Guanine deaminase from Bacillaceae is an enzyme that converts guanine to xanthine. The site considered here spans its N-terminal helix and a neighboring strand, which a 64-residue minibinder meets with its first and second helices.

Target sequence: MHEFFLHHAIHLAVQNVKENGGPFGAVITKNNQIIAEGVNKVTSNLDPTAHAEVMAIRQACYSLQTFELKDCILYSSCEPCPMCLGAIYWARIPTVYFAADRKDAAAIHFDDEFIYREVQLDPANRTLPFIHLPLVNSLQPFINWSKKVDRTHY

Starting binder: DERRRRFRDILDVALQLIRFYKERGLDPEEVVYDFLEEVLNIEEILDEEDREEIEEKVKEALNQ

This is the structural model for those sequences.
Amino acid sequence: MHEFFLHHAIHLAVQNVKENGGPFGAVITKNNQIIAEGVNKVTSNLDPTAHAEVMAIRQACYSLQTFELKDCILYSSCEPCPMCLGAIYWARIPTVYFAADRKDAAAIHFDDEFIYREVQLDPANRTLPFIHLPLVNSLQPFINWSKKVDRTHY
Amino acid sequence: DERRRRFRDILDVALQLIRFYKERGLDPEEVVYDFLEEVLNIEEILDEEDREEIEEKVKEALNQ
Repeated sequence: MHEFFLHHAIHLAVQNVKENGGPFGAVITKNNQIIAEGVNKVTSNLDPTAHAEVMAIRQACYSLQTFELKDCILYSSCEPCPMCLGAIYWARIPTVYFAADRKDAAAIHFDDEFIYREVQLDPANRTLPFIHLPLVNSLQPFINWSKKVDRTHY
Repeated sequence: DERRRRFRDILDVALQLIRFYKERGLDPEEVVYDFLEEVLNIEEILDEEDREEIEEKVKEALNQ
């Protein structure tokens, strides 16, 4: 059954190319039922985060009226990039199937190897500066959150 | 048993695609037939009677 959901994710990717989007598709299931689809909408939405996986997660959460996908499976036409990996973890998705790998994507100029290397580096050694400016009030949002009785934990 | 499972899995996903697209006000016909064409072209276990039954059930579901 998993292979057929993955076939559908690949089909979505192929169709998205015809529609001038990136060659990526995703499907999310719950209890072996398709509940969401995603395709790359980066150029059409002017949104660099609109990868197939992120779009599918957003649609699934809206459809299920929740922010956690603990009982879901994600099928991606291609190995998720580091951004999408983070989104999948925050969504609490326990299992991901993928078809093409990151080397296949790199061969057509969707190369995330730089990001993988940079994440592993100490912040001081990265090419993107992360500058820490400690401020006296930096903890205030966390203090207010901790005191908020009706907060939604996540 | 493997043949019966493959039959059920392919049909189930095809019917899910029909339901998923219909529920969203979208035409499922092209998507479901593209799915079947891709999957059945590489399928080695199912015979012609299985393929005909899948196509018949999909056609019935599309017409509902």

All structures and binding changes here are computed rather than measured, reflecting how a prediction model judges each variant's interface. Each trial is compared with the parent sequence, the best design up to that point.

Trial 1 puts asparagine in place of Arg6 and leucine in place of Asp9 on the binder's first helix, and is predicted to weaken binding. Arg6's salt bridge to target Glu3 disappears. Leucine still lies against target Met1 and Phe4, but its side chain cannot make aspartate's hydrogen bond to the Met1 backbone. Either loss could matter.

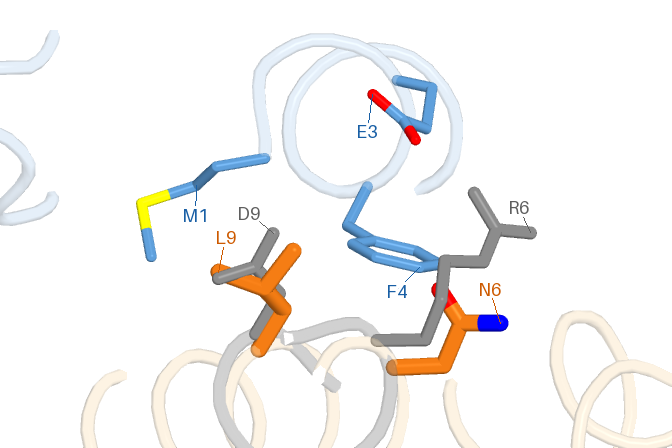
Leucine in place of Asp9 and asparagine in place of Arg6 near target Met1, Glu3 and Phe4, with old side chains gray, new ones orange and target residues blue. The close-ups each come from a single predicted structure, whose polar contacts are dashed; some don't hold up in repeat predictions, and the text doesn't count them.

Trial 2 has proline in place of Asp12 and aspartate in place of Val31. The predicted effect is strongly negative, with no reliable placement of the binder. Proline may disrupt the first helix where Asp12 met target Met1, while aspartate adds a charge where the second helix grazed target His8 and His11.

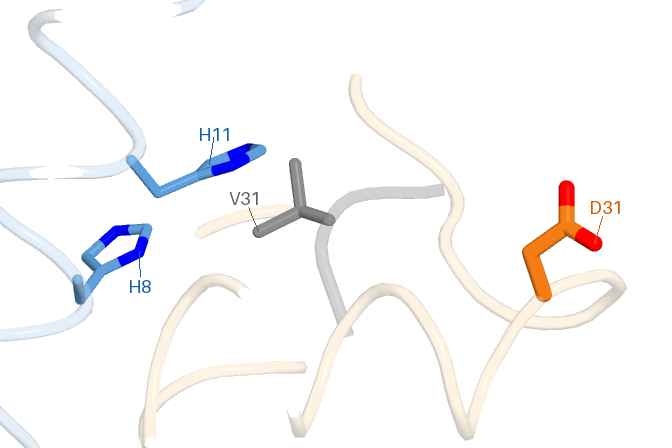
Aspartate in place of Val31 near target His8 and His11, with the variant laid onto the parent's pose.

Trial 3 combines tyrosine in place of Arg6, phenylalanine in place of Asp12 and phenylalanine in place of Tyr21. Computed binding goes down sharply. The mutations remove the charge that paired with target Glu3 and the hydroxyl available to target Glu37, but the new complex is too uncertain to show what the rings do.

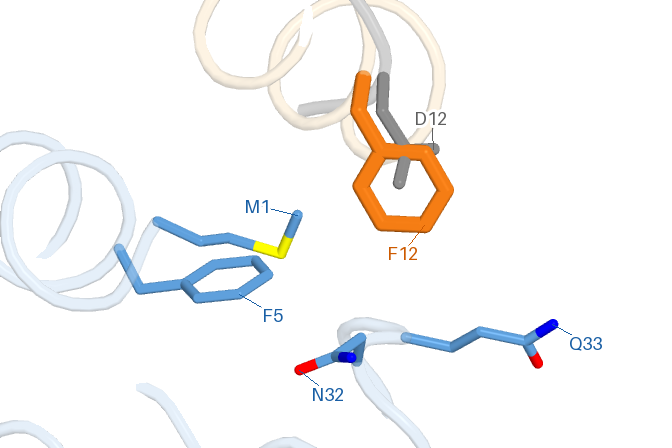
Phenylalanine in place of Asp12, with target Met1, Phe5, Asn32 and Gln33.

Trial 4, with arginine in place of Leu26 and phenylalanine in place of Glu38, is expected to help. On the second helix, Glu38 only skimmed target His7 and His11, whereas the ring settles against Ile10 and His11. Binder Phe35 also moves from target Phe4 to His8. Since Arg26, in a loop, merely brushes target Glu37, added nonpolar packing is a plausible explanation, though neither mutation is tested alone. Both enter the parent sequence.

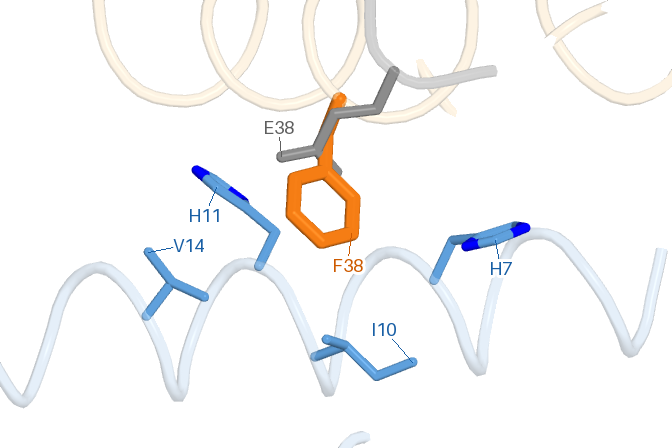
Phenylalanine in place of Glu38, with target His7, Ile10, His11 and Val14.

Trial 5 introduces histidine in place of Arg6, glutamate in place of Asp9 and serine in place of Asp34. Computed binding goes up. His6 rests on target Phe4, while binder Arg5 takes over the salt bridge to Glu3. Glu9 preserves the hydrogen bond to the target's Met1 backbone, and Ser34, on the second helix, adds one to His11. The gain may come from adding contacts while keeping the polar links. All three mutations are carried forward.

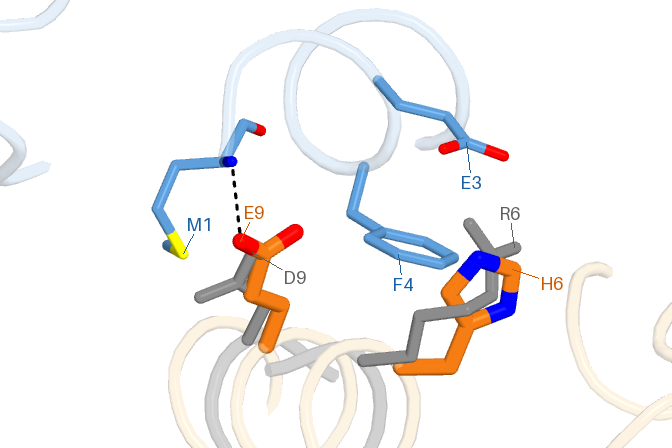
Glutamate in place of Asp9 and histidine in place of Arg6, with target Met1, Glu3 and Phe4.

In trial 6, leucine in place of Phe20 and asparagine in place of Glu43 are predicted to be highly deleterious. From the first helix, Phe20 covered the target strand from Ile34 to Glu37; leucine reaches only Ile34 and Glu37. Loop residue 43 loses a faint contact with target Phe4. The binder shifts, gaining links from Arg24 to target Glu37 and Gln59 but giving up the Glu3 salt bridge and Met1 hydrogen bond.

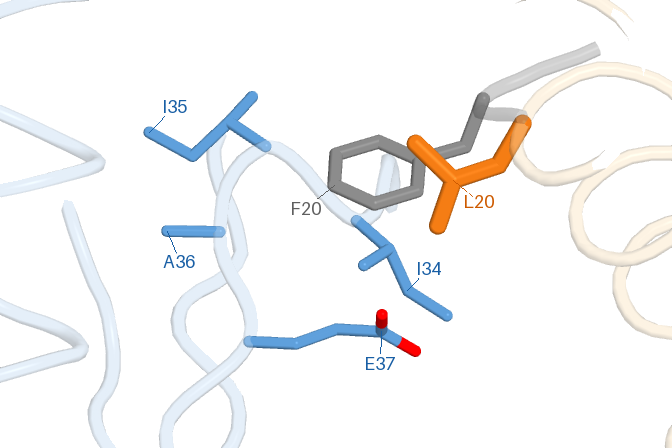
Leucine in place of Phe20, with target Ile34, Ile35, Ala36 and Glu37.

Trial 7 uses threonine in place of Phe20 and aspartate in place of Val31, and is expected to hurt badly. No dependable binding arrangement emerges. Threonine is probably too small to cover the target strand, although the aspartate, shared with trial 2, could also be responsible.

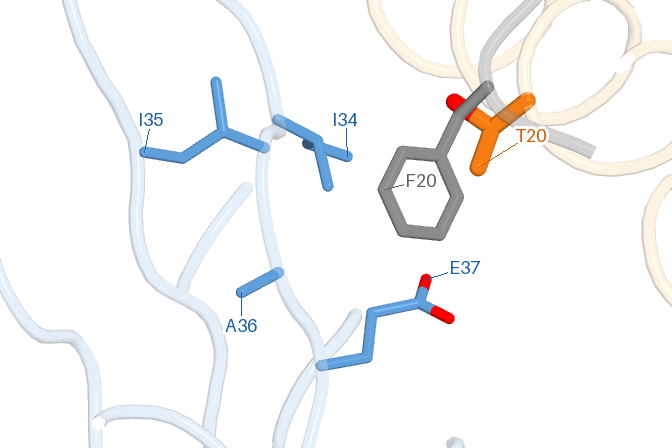
Threonine in place of Phe20, with target Ile34, Ile35, Ala36 and Glu37.

With asparagine in place of Leu17 and serine in place of Phe38, trial 8 sends computed binding far down and leaves the binder's position unresolved. Leu17 sat against target His8 and Ile34, and Phe38 against Ile10, His11 and Val14. The polar replacements likely strip hydrophobic packing from both binder helices.

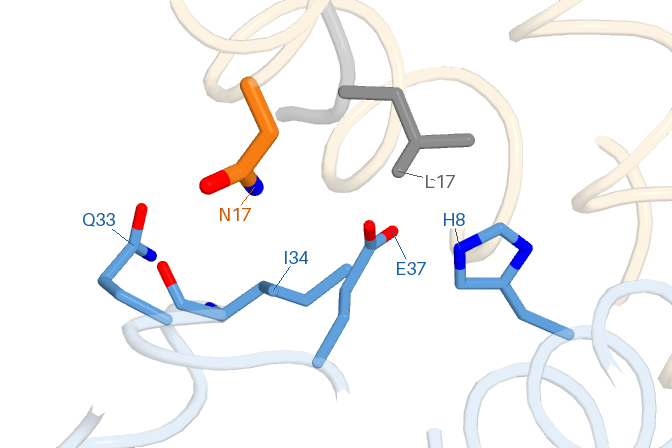
Asparagine in place of Leu17 near target His8, Gln33, Ile34 and Glu37, with the variant laid onto the parent's pose.

Trial 9 brings aspartate in place of Arg8, leucine in place of Phe20 and arginine in place of Lys59. It is predicted to weaken binding greatly. Binder positions 8 and 59 make no lasting contact before or after, while Leu20 holds only target Glu37. The binder shifts much as in trial 6, which points to the shared loss of the broad aromatic ring.

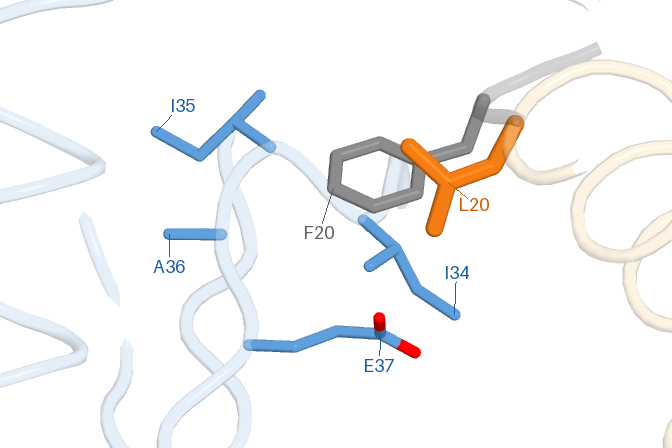
Leucine in place of Phe20 beside the target strand from Ile34 to Glu37.

Trial 10 tests threonine in place of Val31, aspartate in place of Ser34 and leucine in place of Phe38. The predicted effect is negative. Thr31 remains peripheral, but Asp34 lacks serine's hydrogen bond to target His11, and Leu38 meets target His7 instead of Ile10, His11 and Val14. A new salt bridge from binder Arg26 to target Glu37 apparently does not compensate.

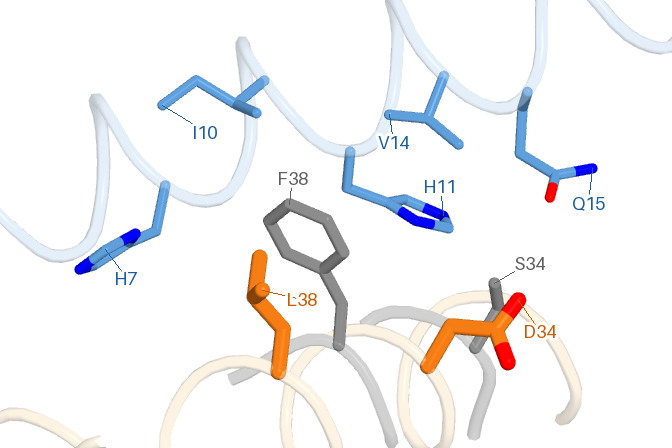
Leucine in place of Phe38 and aspartate in place of Ser34, with target His7, Ile10, His11, Val14 and Gln15.

Trial 11 pairs glutamate in place of Tyr21 with threonine in place of Val31, and is expected to hurt severely. Tyr21 leaned on target Glu37 and hydrogen-bonded to it; glutamate puts a like charge there instead. Repulsion probably outweighs Thr31's new hydrogen bond to target His11, and the polar links to target Met1 and Glu3 also break.

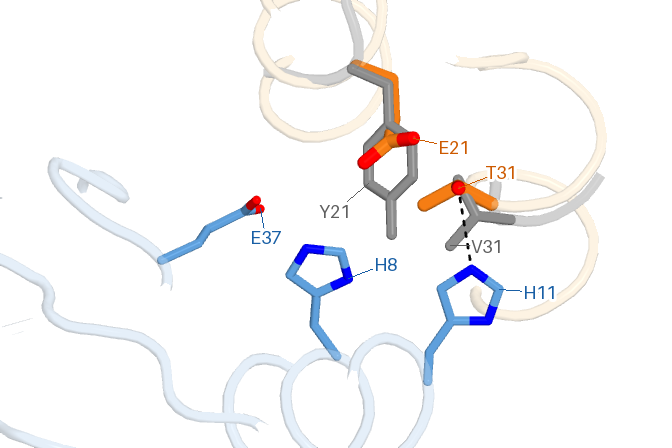
Glutamate in place of Tyr21 and threonine in place of Val31 near target His8, His11 and Glu37, with the old binder laid onto the new pose.

Trial 12 has aspartate in place of Glu9, glutamate in place of Asp12 and valine in place of Phe35. Computed binding goes down steeply. The acidic residues keep their contacts, but valine touches target His11 instead of His8, and Arg5 loses its salt bridge to target Glu3. The missing ring may matter, though the contacts do not fully explain so large a drop.

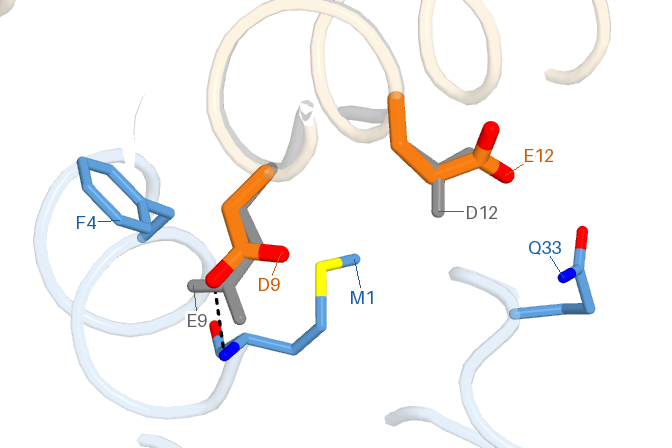
Aspartate in place of Glu9 and glutamate in place of Asp12, with target Met1, Phe4 and Gln33.

In trial 13, tyrosine in place of Glu9 and tryptophan in place of Phe38 are predicted to be deleterious. Tyrosine touches target Met1 without the backbone hydrogen bond. Tryptophan leaves the target's Ile10 patch for Glu3, Phe4 and His7. Leucine also left that patch, suggesting that phenylalanine's particular shape suits it.

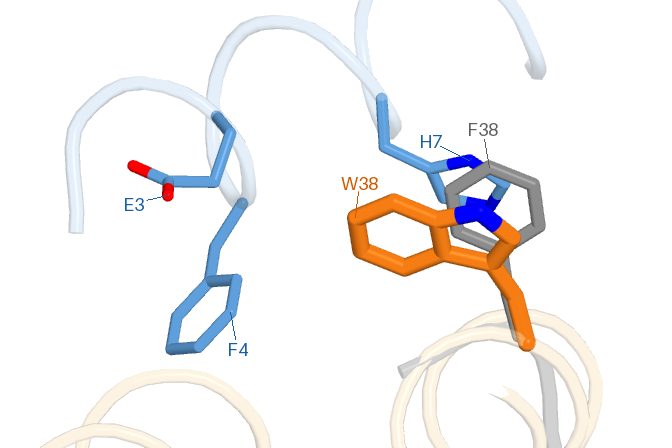
Tryptophan in place of Phe38 near target Glu3, Phe4 and His7, with the old binder laid onto the new pose.

Trial 14 puts methionine in place of His6, tryptophan in place of Val13 and valine in place of Arg19. The predicted effect is very negative, and the model cannot settle on a complex. Val13 fitted against target Phe4 and Phe5, where tryptophan may be too bulky. Valine also cannot reproduce Arg19's hydrogen bond to target Gln33.

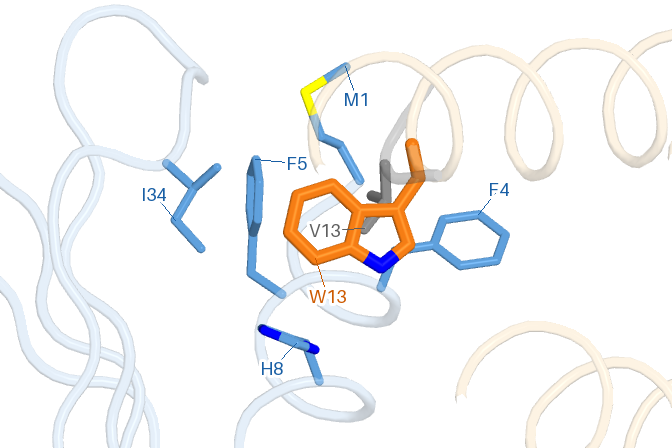
Tryptophan in place of Val13, with target Met1, Phe4, Phe5, His8 and Ile34.

Trial 15, with glutamine in place of Arg24 and lysine in place of Arg51, is predicted to strengthen binding. On the first helix, position 24 trades a hydrogen bond to the target's Ile35 backbone for one to Gln59. Position 51, on the third helix, makes no persistent contact either way, so the amide pairing is the likelier cause, though it is not isolated. Both mutations join the parent sequence.

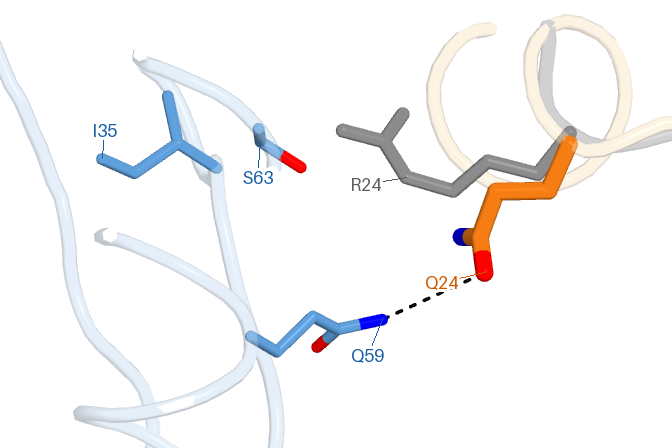
Glutamine in place of Arg24, with target Ile35, Gln59 and Ser63.

Trial 16 combines glutamate in place of Asp12 with glutamine in place of Phe35. Computed binding goes down. Glu12 still meets target Met1, and Gln35 lies against target His8 and His11, though perhaps less favorably than a ring. Hydrogen bonds from binder Gln24 to target Gln59 and from binder Ser34 to target Gln15 are lost.

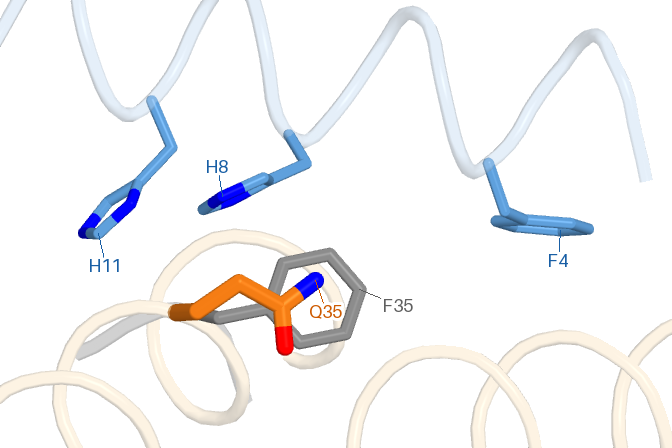
Glutamine in place of Phe35, with target Phe4, His8 and His11.

The best design overall comes from trial 15 and also carries the mutations of trials 4 and 5. Its interface is confidently modelled, and its predicted binding is far better than that of the starting binder.

Final binder: DERRRHFREILDVALQLIRFYKEQGRDPEEVVYSFLEFVLNIEEILDEEDKEEIEEKVKEALNQ

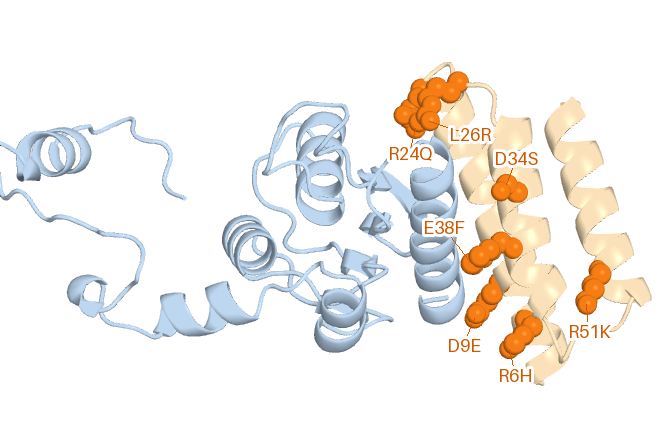
The whole final complex, with the target pale blue, the binder pale orange and side chains that differ from the start as orange spheres.

The predictions favor a hydrophobic center edged with polar contacts, though each position's role is inferred from grouped mutations. On the binder's first helix, that means compact Val13 against target Phe4 and Phe5, Leu17 against His8 and Ile34, and aromatic Phe20 across the strand. On the second, it means phenylalanines at 35, facing target His8, and at 38, facing Ile10, His11 and Val14.

Around that center, the favored design has a positive charge near target Glu3 and an acidic residue at 9 for the Met1 backbone. Binder Gln16 and Arg19 hydrogen-bond around target Gln33, Tyr21 with Glu37, Gln24 with Gln59, and Ser34 with His11 and Gln15. The predictions disfavor variants that shrink the rings at binder positions 20, 35 or 38, put tryptophan at 13 or 38, add negative charge at 21 or 31, or interrupt the first helix with proline.